# Mutating a minibinder against TssE

Target, the type VI secretion system baseplate subunit TssE from Desulfobotulus: MALFRKFSRAPGSLSEEQQEIKDIVEHLNAILNTKKHYGSPLGNLGMEDLSHYRSKAAIGNIIMEEIRYNIENFEPRLEIVSIEHLEKETPMHLFFRLSCRLLGRSQEMEVVFDSASSFFRLNQAGR

Starting binder, 63 residues: MEELKAFKRFLISRFEEGKKYLLEQAEKGKYAKEWAEKRIRKNEEHLEKKLKETDEEMKRLLQ

A model of the two together, with the target as the first chain:
Amino acid sequence: MALFRKFSRAPGSLSEEQQEIKDIVEHLNAILNTKKHYGSPLGNLGMEDLSHYRSKAAIGNIIMEEIRYNIENFEPRLEIVSIEHLEKETPMHLFFRLSCRLLGRSQEMEVVFDSASSFFRLNQAGR
Amino acid sequence: MEELKAFKRFLISRFEEGKKYLLEQAEKGKYAKEWAEKRIRKNEEHLEKKLKETDEEMKRLLQ
Repeated sequence: MALFRKFSRAPGSLSEEQQEIKDIVEHLNAILNTKKHYGSPLGNLGMEDLSHYRSKAAIGNIIMEEIRYNIENFEPRLEIVSIEHLEKETPMHLFFRLSCRLLGRSQEMEVVFDSASSFFRLNQAGR
Repeated sequence: MEELKAFKRFLISRFEEGKKYLLEQAEKGKYAKEWAEKRIRKNEEHLEKKLKETDEEMKRLLQ
């Protein structure tokens, strides 16, 4: 599928780079939310380890390590520069900024973790 | 305290799972062996750093 989409665009355009970023974002969303699959970011329904954590800061540390684990092992196209836990006033969500490089170019992604549903949403930072 | 102990177990478990996965992909030819070995070394360095940081936090809580 990715190769077919690549051939449907003008060579060397910004669309080609944007498509690769989109493919990576889709891949990361898929693996971050995979349950009980080999390579799943959280194992079972992903929340057994969280039952030991009662603070938002402690849960945040777990989520940052999960993001790092998944990228470092399953998305080798990205190089992580930093993962930052963003302080927000929302009670059921945790926010992170992922700074990374793709082929030497800086990329920023925003990650939201919904602690009620144990669901990740990763998007390229606002354009 | 109990959260920090659980965090250490989590860190170790993820490292061991990742190492197994990387070695399996290298054995299957899906990942280059040299890349997988380098990734494992980087992951081990990260684990050691995080374990040290966590141990220091646990020590502060006992004081």

The target site combines a helical face, including Ile62, Glu65, Glu66, Tyr69 and Glu72, with nearby loops and strands. The binder meets it with two helices and their connecting loop. All structures and binding effects here are computed, and only experiments could confirm them. Each trial mutates the template, the best design so far.

## Trial 1: p.Leu11Phe

Does the p.Leu11Phe variant outperform the template at binding?

Prediction: No, it greatly underperforms. Leu11, in the binder's first helix, rests against target Glu65. Phenylalanine yields no reliable pose, perhaps because its rigid ring is too bulky here.

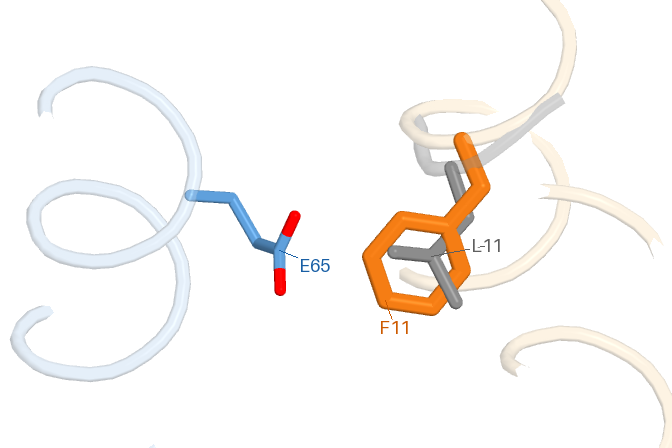
The p.Leu11Phe mutation near target Glu65, with the old side chain gray, the new one orange and target residues blue. Here and below, any dashes link polar atoms that lie close in one sampled model; the description keeps to bonds found in a majority of the models.

## Trial 2: p.Lys30Gly

Would dropping p.Lys30Gly from the panel mean missing a better binder?

Prediction: No, binding declines. Neither residue at this binder loop position touches the target steadily, yet the pose shifts. Binder Tyr31 and Trp35 lose target Asn73 and Pro76, respectively, though new polar contacts form elsewhere. Glycine's flexibility may unsettle the loop.

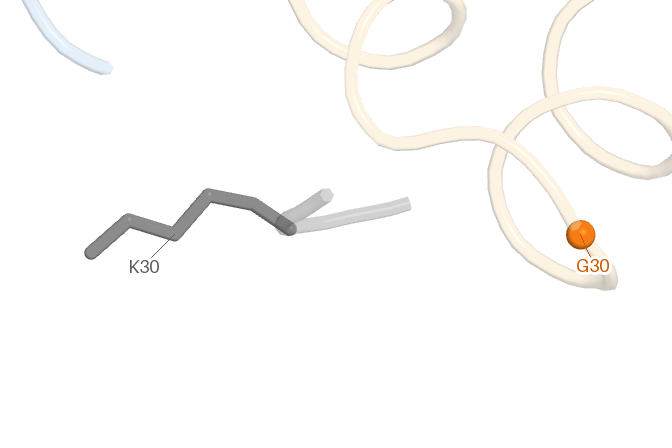
The p.Lys30Gly mutation, with the old binder overlaid on the new pose and no target residue close enough to draw.

## Trial 3: p.Tyr21Asn

Does p.Tyr21Asn hurt or help binding?

Prediction: It helps, and the variant becomes the template. In the binder's first helix, Tyr21 leans on target Tyr38 and Phe74, whereas asparagine only grazes Asn73 and Phe74. However, binder Arg39 gains hydrogen bonds to the backbone of target Glu72 and Leu78, and binder Lys42 gains a salt bridge to Glu72. Removing the ring may let the second helix settle better.

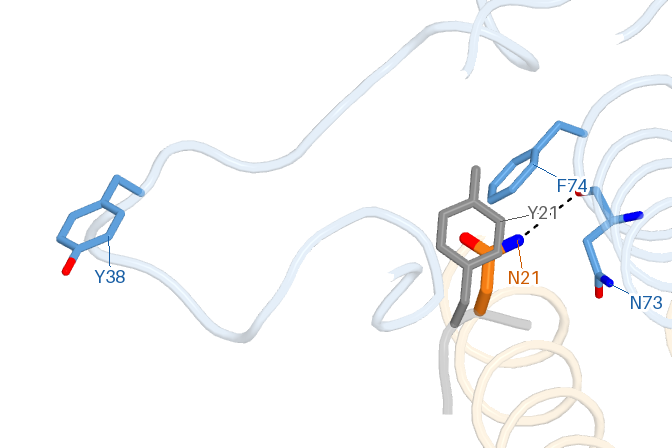
The p.Tyr21Asn mutation near target Tyr38, Asn73 and Phe74.

## Trial 4: p.Phe10Trp and p.Arg14Tyr

Would the variant with p.Phe10Trp and p.Arg14Tyr be preferred for engaging the target?

Prediction: No, the template binds far better. In the binder's first helix, Phe10 nestles against target Ile62 and Glu65, while Arg14 forms a salt bridge with Glu66 and lies against Tyr69. The variant has no dependable pose. Added bulk, lost charge or both could be responsible.

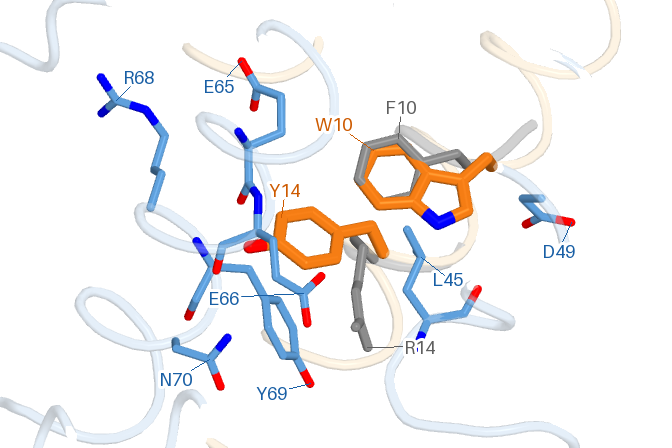
The p.Phe10Trp and p.Arg14Tyr mutations overlaid on the template's pose, near target Ile62's helix neighbors Glu65, Glu66 and Tyr69.

## Trial 5: p.Arg14Leu

Should I expect p.Arg14Leu to leave binding intact, or change it?

Prediction: Change it, much for the worse, with no convincing pose. Leucine cannot replace the binder arginine's salt bridge to target Glu66. This single mutation suggests that arginine's charge, reach or both matter.

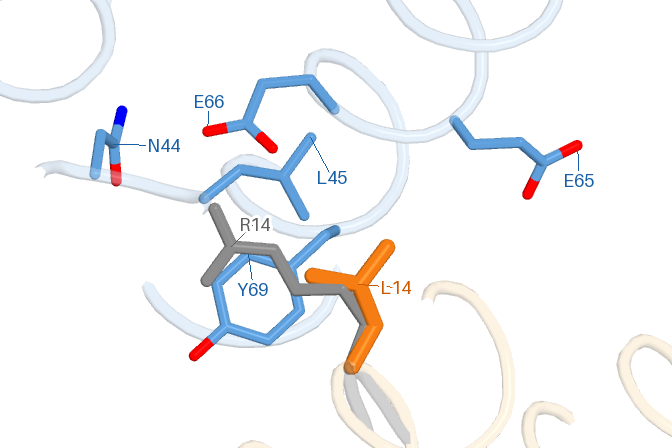
The p.Arg14Leu mutation overlaid on the template's pose, near target Glu65, Glu66 and Tyr69.

## Trial 6: p.Phe10Tyr and p.Arg14Lys

Does the variant with p.Phe10Tyr and p.Arg14Lys outperform the template?

Prediction: No, it falls far short. Binder Lys14 keeps the contacts with target Glu66 and Tyr69. Binder Tyr10 hydrogen-bonds to Glu66 but loses Ile62, and binder Glu3 loses target Tyr53. Lost hydrophobic contact may contribute, but these conservative mutations cannot be judged separately.

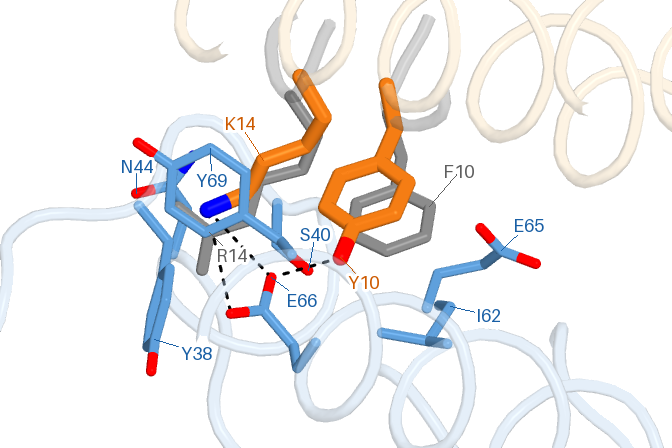
The p.Phe10Tyr and p.Arg14Lys mutations near target Ile62, Glu65, Glu66 and Tyr69.

## Trial 7: p.Phe10Trp and p.Arg39Gln

Would skipping p.Phe10Trp with p.Arg39Gln mean missing a better binder?

Prediction: No, binding drops steeply, and no trustworthy pose emerges. Arg39, in the binder's second helix, pairs with target Glu72 and bonds to the backbone there and at Leu78. Glutamine is shorter and neutral, while tryptophan may crowd target Ile62. Either could be responsible.

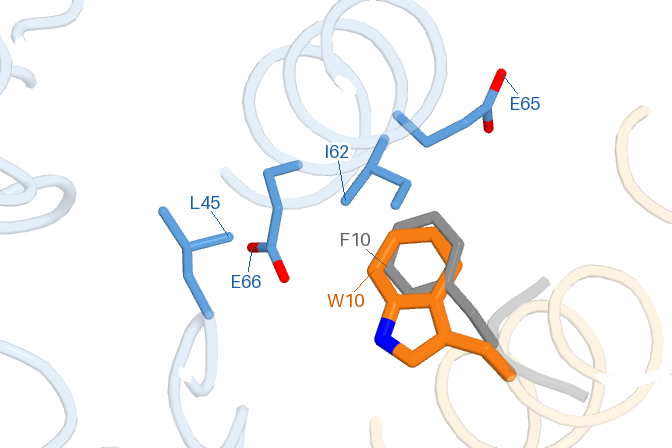
The p.Phe10Trp mutation near target Leu45, Ile62, Glu65 and Glu66.

## Trial 8: p.Arg39Phe and p.Leu51Ile

Do p.Arg39Phe and p.Leu51Ile together hurt or help binding?

Prediction: They hurt severely, leaving no reliable pose. Phenylalanine cannot supply binder Arg39's salt bridge or side-chain hydrogen bonds. Leu51, also in the second helix, has no steady target contact, so losing arginine is the likelier cause, though it is not tested alone.

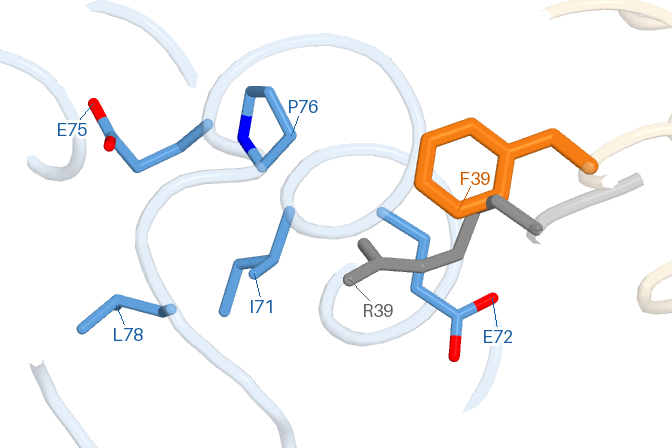
The p.Arg39Phe mutation near target Glu72, Pro76 and Leu78.

## Trial 9: p.Glu17Asp

Would the p.Glu17Asp variant be preferred over the template?

Prediction: No; they bind about equally. Glu17, in the binder's first helix, touches and hydrogen-bonds to target Tyr69. The shorter aspartate keeps the contact without the bond, and binder Arg39 loses its bond to target Leu78. Neither bond appears essential.

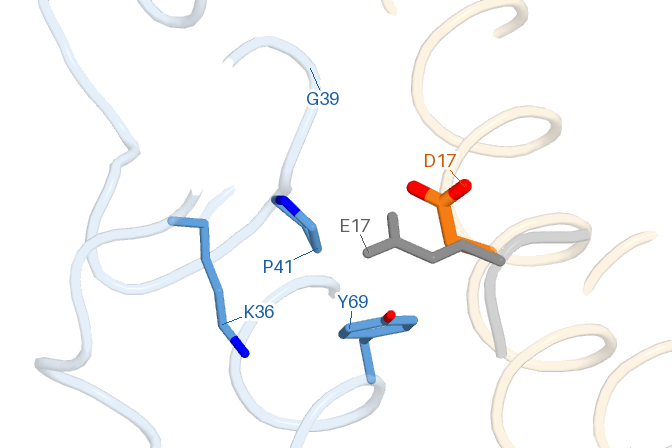
The p.Glu17Asp mutation near target Lys36, Pro41 and Tyr69.

## Trial 10: p.Glu17Lys

Should I expect p.Glu17Lys to preserve binding, or change it?

Prediction: Change it, for the worse. Lysine leaves target Tyr69 and only brushes Leu42. Binder Arg39 also loses its backbone bond to target Glu72, and binder Lys42 its salt bridge. Since aspartate is tolerated, negative charge may suit this position, which lies near target Lys36.

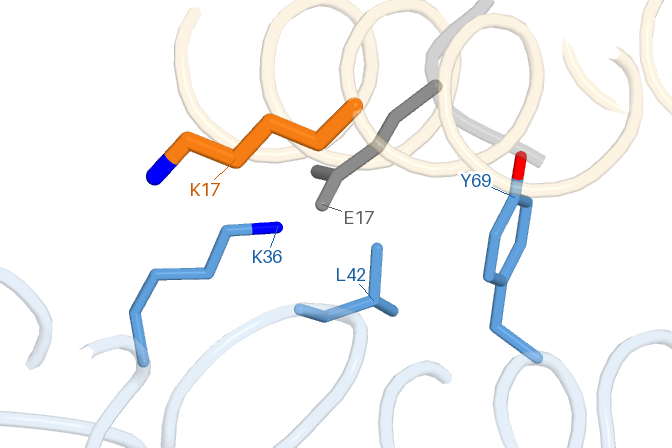
The p.Glu17Lys mutation near target Lys36, Leu42 and Tyr69.

## Trial 11: p.Leu22Thr

Does the p.Leu22Thr variant outperform the template?

Prediction: No, it does far worse. Leu22, in the binder's first helix, sits against target Asn73. Threonine hardly reaches it, and binder Arg39 loses target Leu78. These modest changes do not fully explain the drop; threonine may also destabilize the helix.

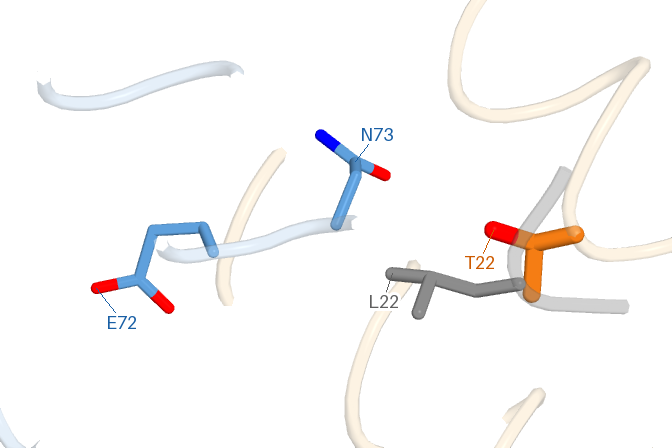
The p.Leu22Thr mutation near target Glu72 and Asn73.

## Trial 12: p.Phe10Glu

Would leaving out p.Phe10Glu mean missing a better binder?

Prediction: No, binding declines sharply, with no credible pose. The binder loses the ring that meets target Ile62 and gains a negative charge that Glu65 and Glu66 probably repel.

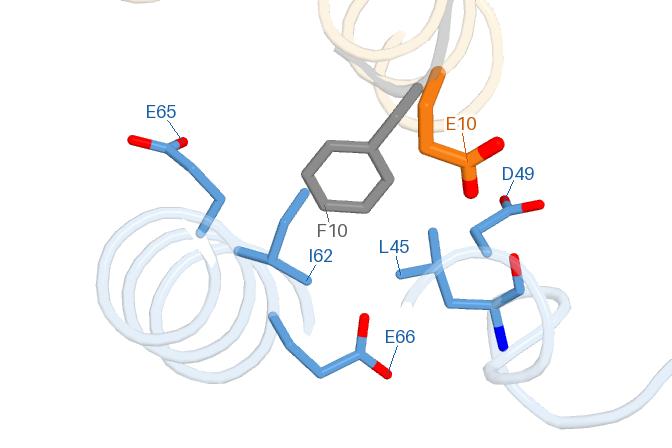
The p.Phe10Glu mutation overlaid on the template's pose, near target Ile62, Glu65 and Glu66.

## Trial 13: p.Arg14Gln and p.Lys19Phe

Do p.Arg14Gln and p.Lys19Phe together hurt or help binding?

Prediction: They hurt greatly, and the pose is uncertain. Neutral glutamine cannot form a salt bridge with target Glu66, while Lys19, in the binder's first helix, has no steady target contact to lose. Trial 5 points toward the arginine loss, without clearing p.Lys19Phe.

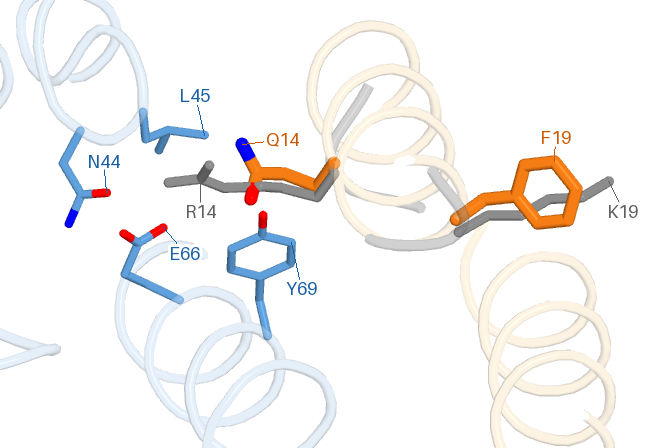
The p.Arg14Gln and p.Lys19Phe mutations overlaid on the template's pose, near target Glu66 and Tyr69.

## Trial 14: p.Phe7Val

Would the p.Phe7Val variant be preferred for engaging the target?

Prediction: No, the template binds better. Phe7, in the binder's first helix, spans target Tyr53, Asn61, Ile62 and Glu65. Valine touches only Tyr53 and loses the backbone hydrogen bond to it. It seems too small to cover this patch.

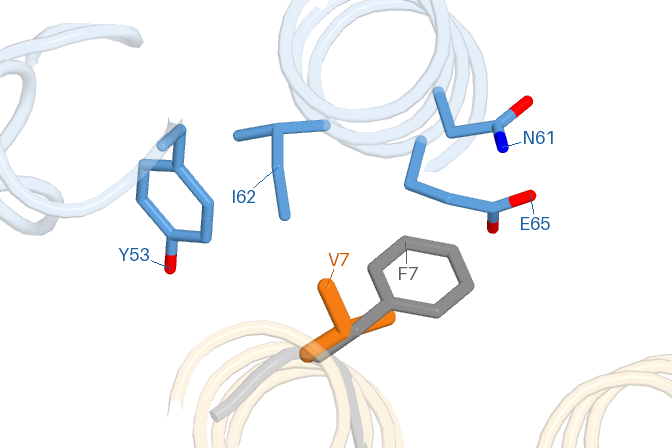
The p.Phe7Val mutation near target Tyr53, Asn61, Ile62 and Glu65.

## Trial 15: p.Phe10Ile

Should I expect p.Phe10Ile to leave binding intact, or change it?

Prediction: Change it, greatly for the worse. Isoleucine loses target Ile62 and Glu65 and merely skims Tyr53. Hydrophobicity alone seems insufficient at binder position 10; phenylalanine's flat shape probably matters too.

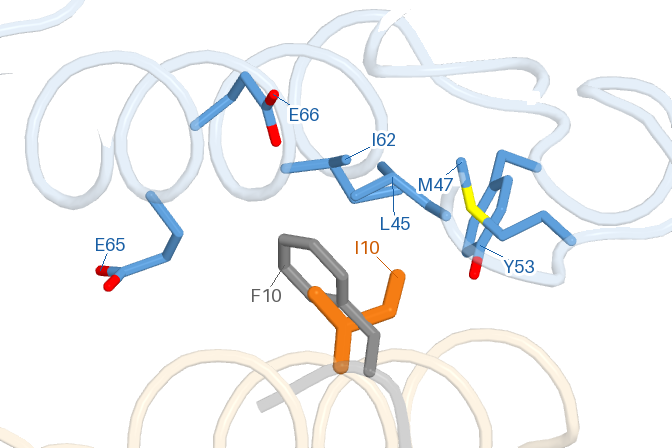
The p.Phe10Ile mutation near target Tyr53, Ile62, Glu65 and Glu66.

## Trial 16: p.Tyr31Gln and p.Asp55Glu

Does the variant with p.Tyr31Gln and p.Asp55Glu outperform the template?

Prediction: Yes, and it becomes the template. In the binder's loop, Tyr31 hydrogen-bonds to target Asn73's backbone, whereas glutamine rests on Pro76. Binder Gln25 now bonds to that backbone, Arg39 adds a bond to target Ile71's backbone, and Phe10 reaches target Pro41. Position 55, in the second helix, has no steady target contact before or after. The loop may fit better, but neither mutation can be credited alone.

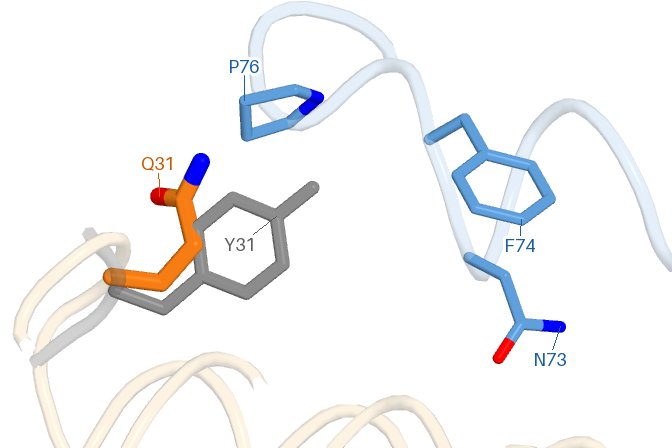
The p.Tyr31Gln mutation near target Asn73, Phe74 and Pro76.

## Trial 17: p.His46Glu

Would dropping p.His46Glu mean missing a better binder?

Prediction: No, binding is far weaker, with no dependable pose. His46, in the binder's second helix, touches and hydrogen-bonds to target Glu65 and Arg68. Glutamate could attract Arg68, but repulsion from Glu65 and loss of the ring may outweigh that.

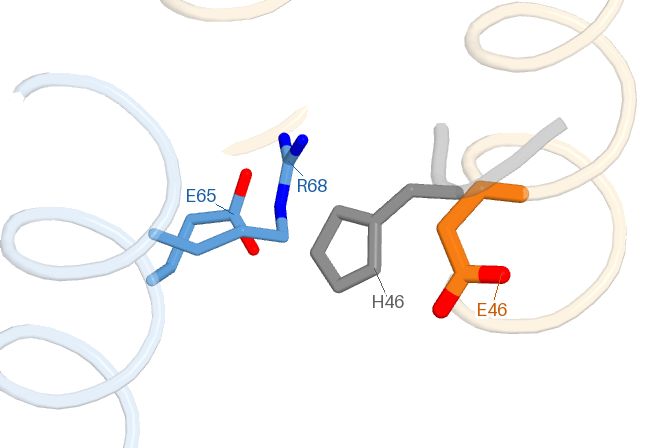
The p.His46Glu mutation near target Glu65 and Arg68.

## The final design

The best design carries p.Tyr21Asn, p.Tyr31Gln and p.Asp55Glu. It is predicted to bind far better than the starting binder, with a confidently modelled interface.

Final binder: MEELKAFKRFLISRFEEGKKNLLEQAEKGKQAKEWAEKRIRKNEEHLEKKLKETEEEMKRLLQ

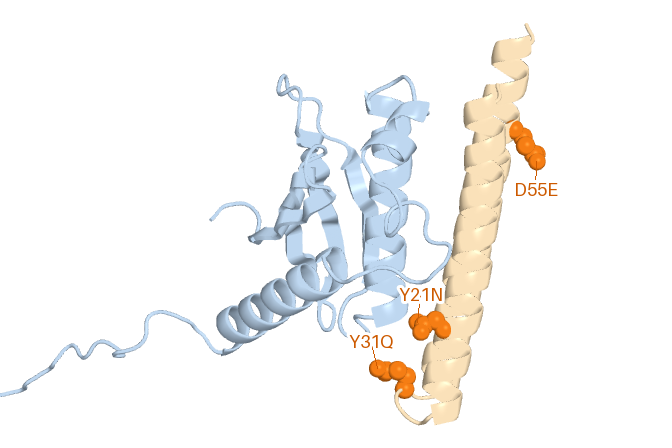
The final complex, with the target pale blue, the binder pale orange and side chains that differ from the start as orange spheres.

## What TssE wants from a binder

The predictions favor phenylalanine at binder positions 7 and 10, around target Ile62, and leucine at 11 and 22, against target Glu65 and Asn73. For the polar contacts, they favor binder Arg14 opposite target Glu66, His46 between Glu65 and Arg68, and an acidic residue at 17 beside Tyr69. Binder Arg39 and Lys42 pair with target Glu72 and nearby backbone, although Arg39 is only mutated in pairs and Lys42 never. Near the target loop holding Phe74 and Pro76, the predictions prefer asparagine to tyrosine at binder position 21, and glutamine at 31 when combined with Glu55.

They argue against smaller side chains at binder positions 7, 10 and 22, phenylalanine at 11, leucine at 14, glutamate at 10 or 46, lysine at 17 and glycine at 30.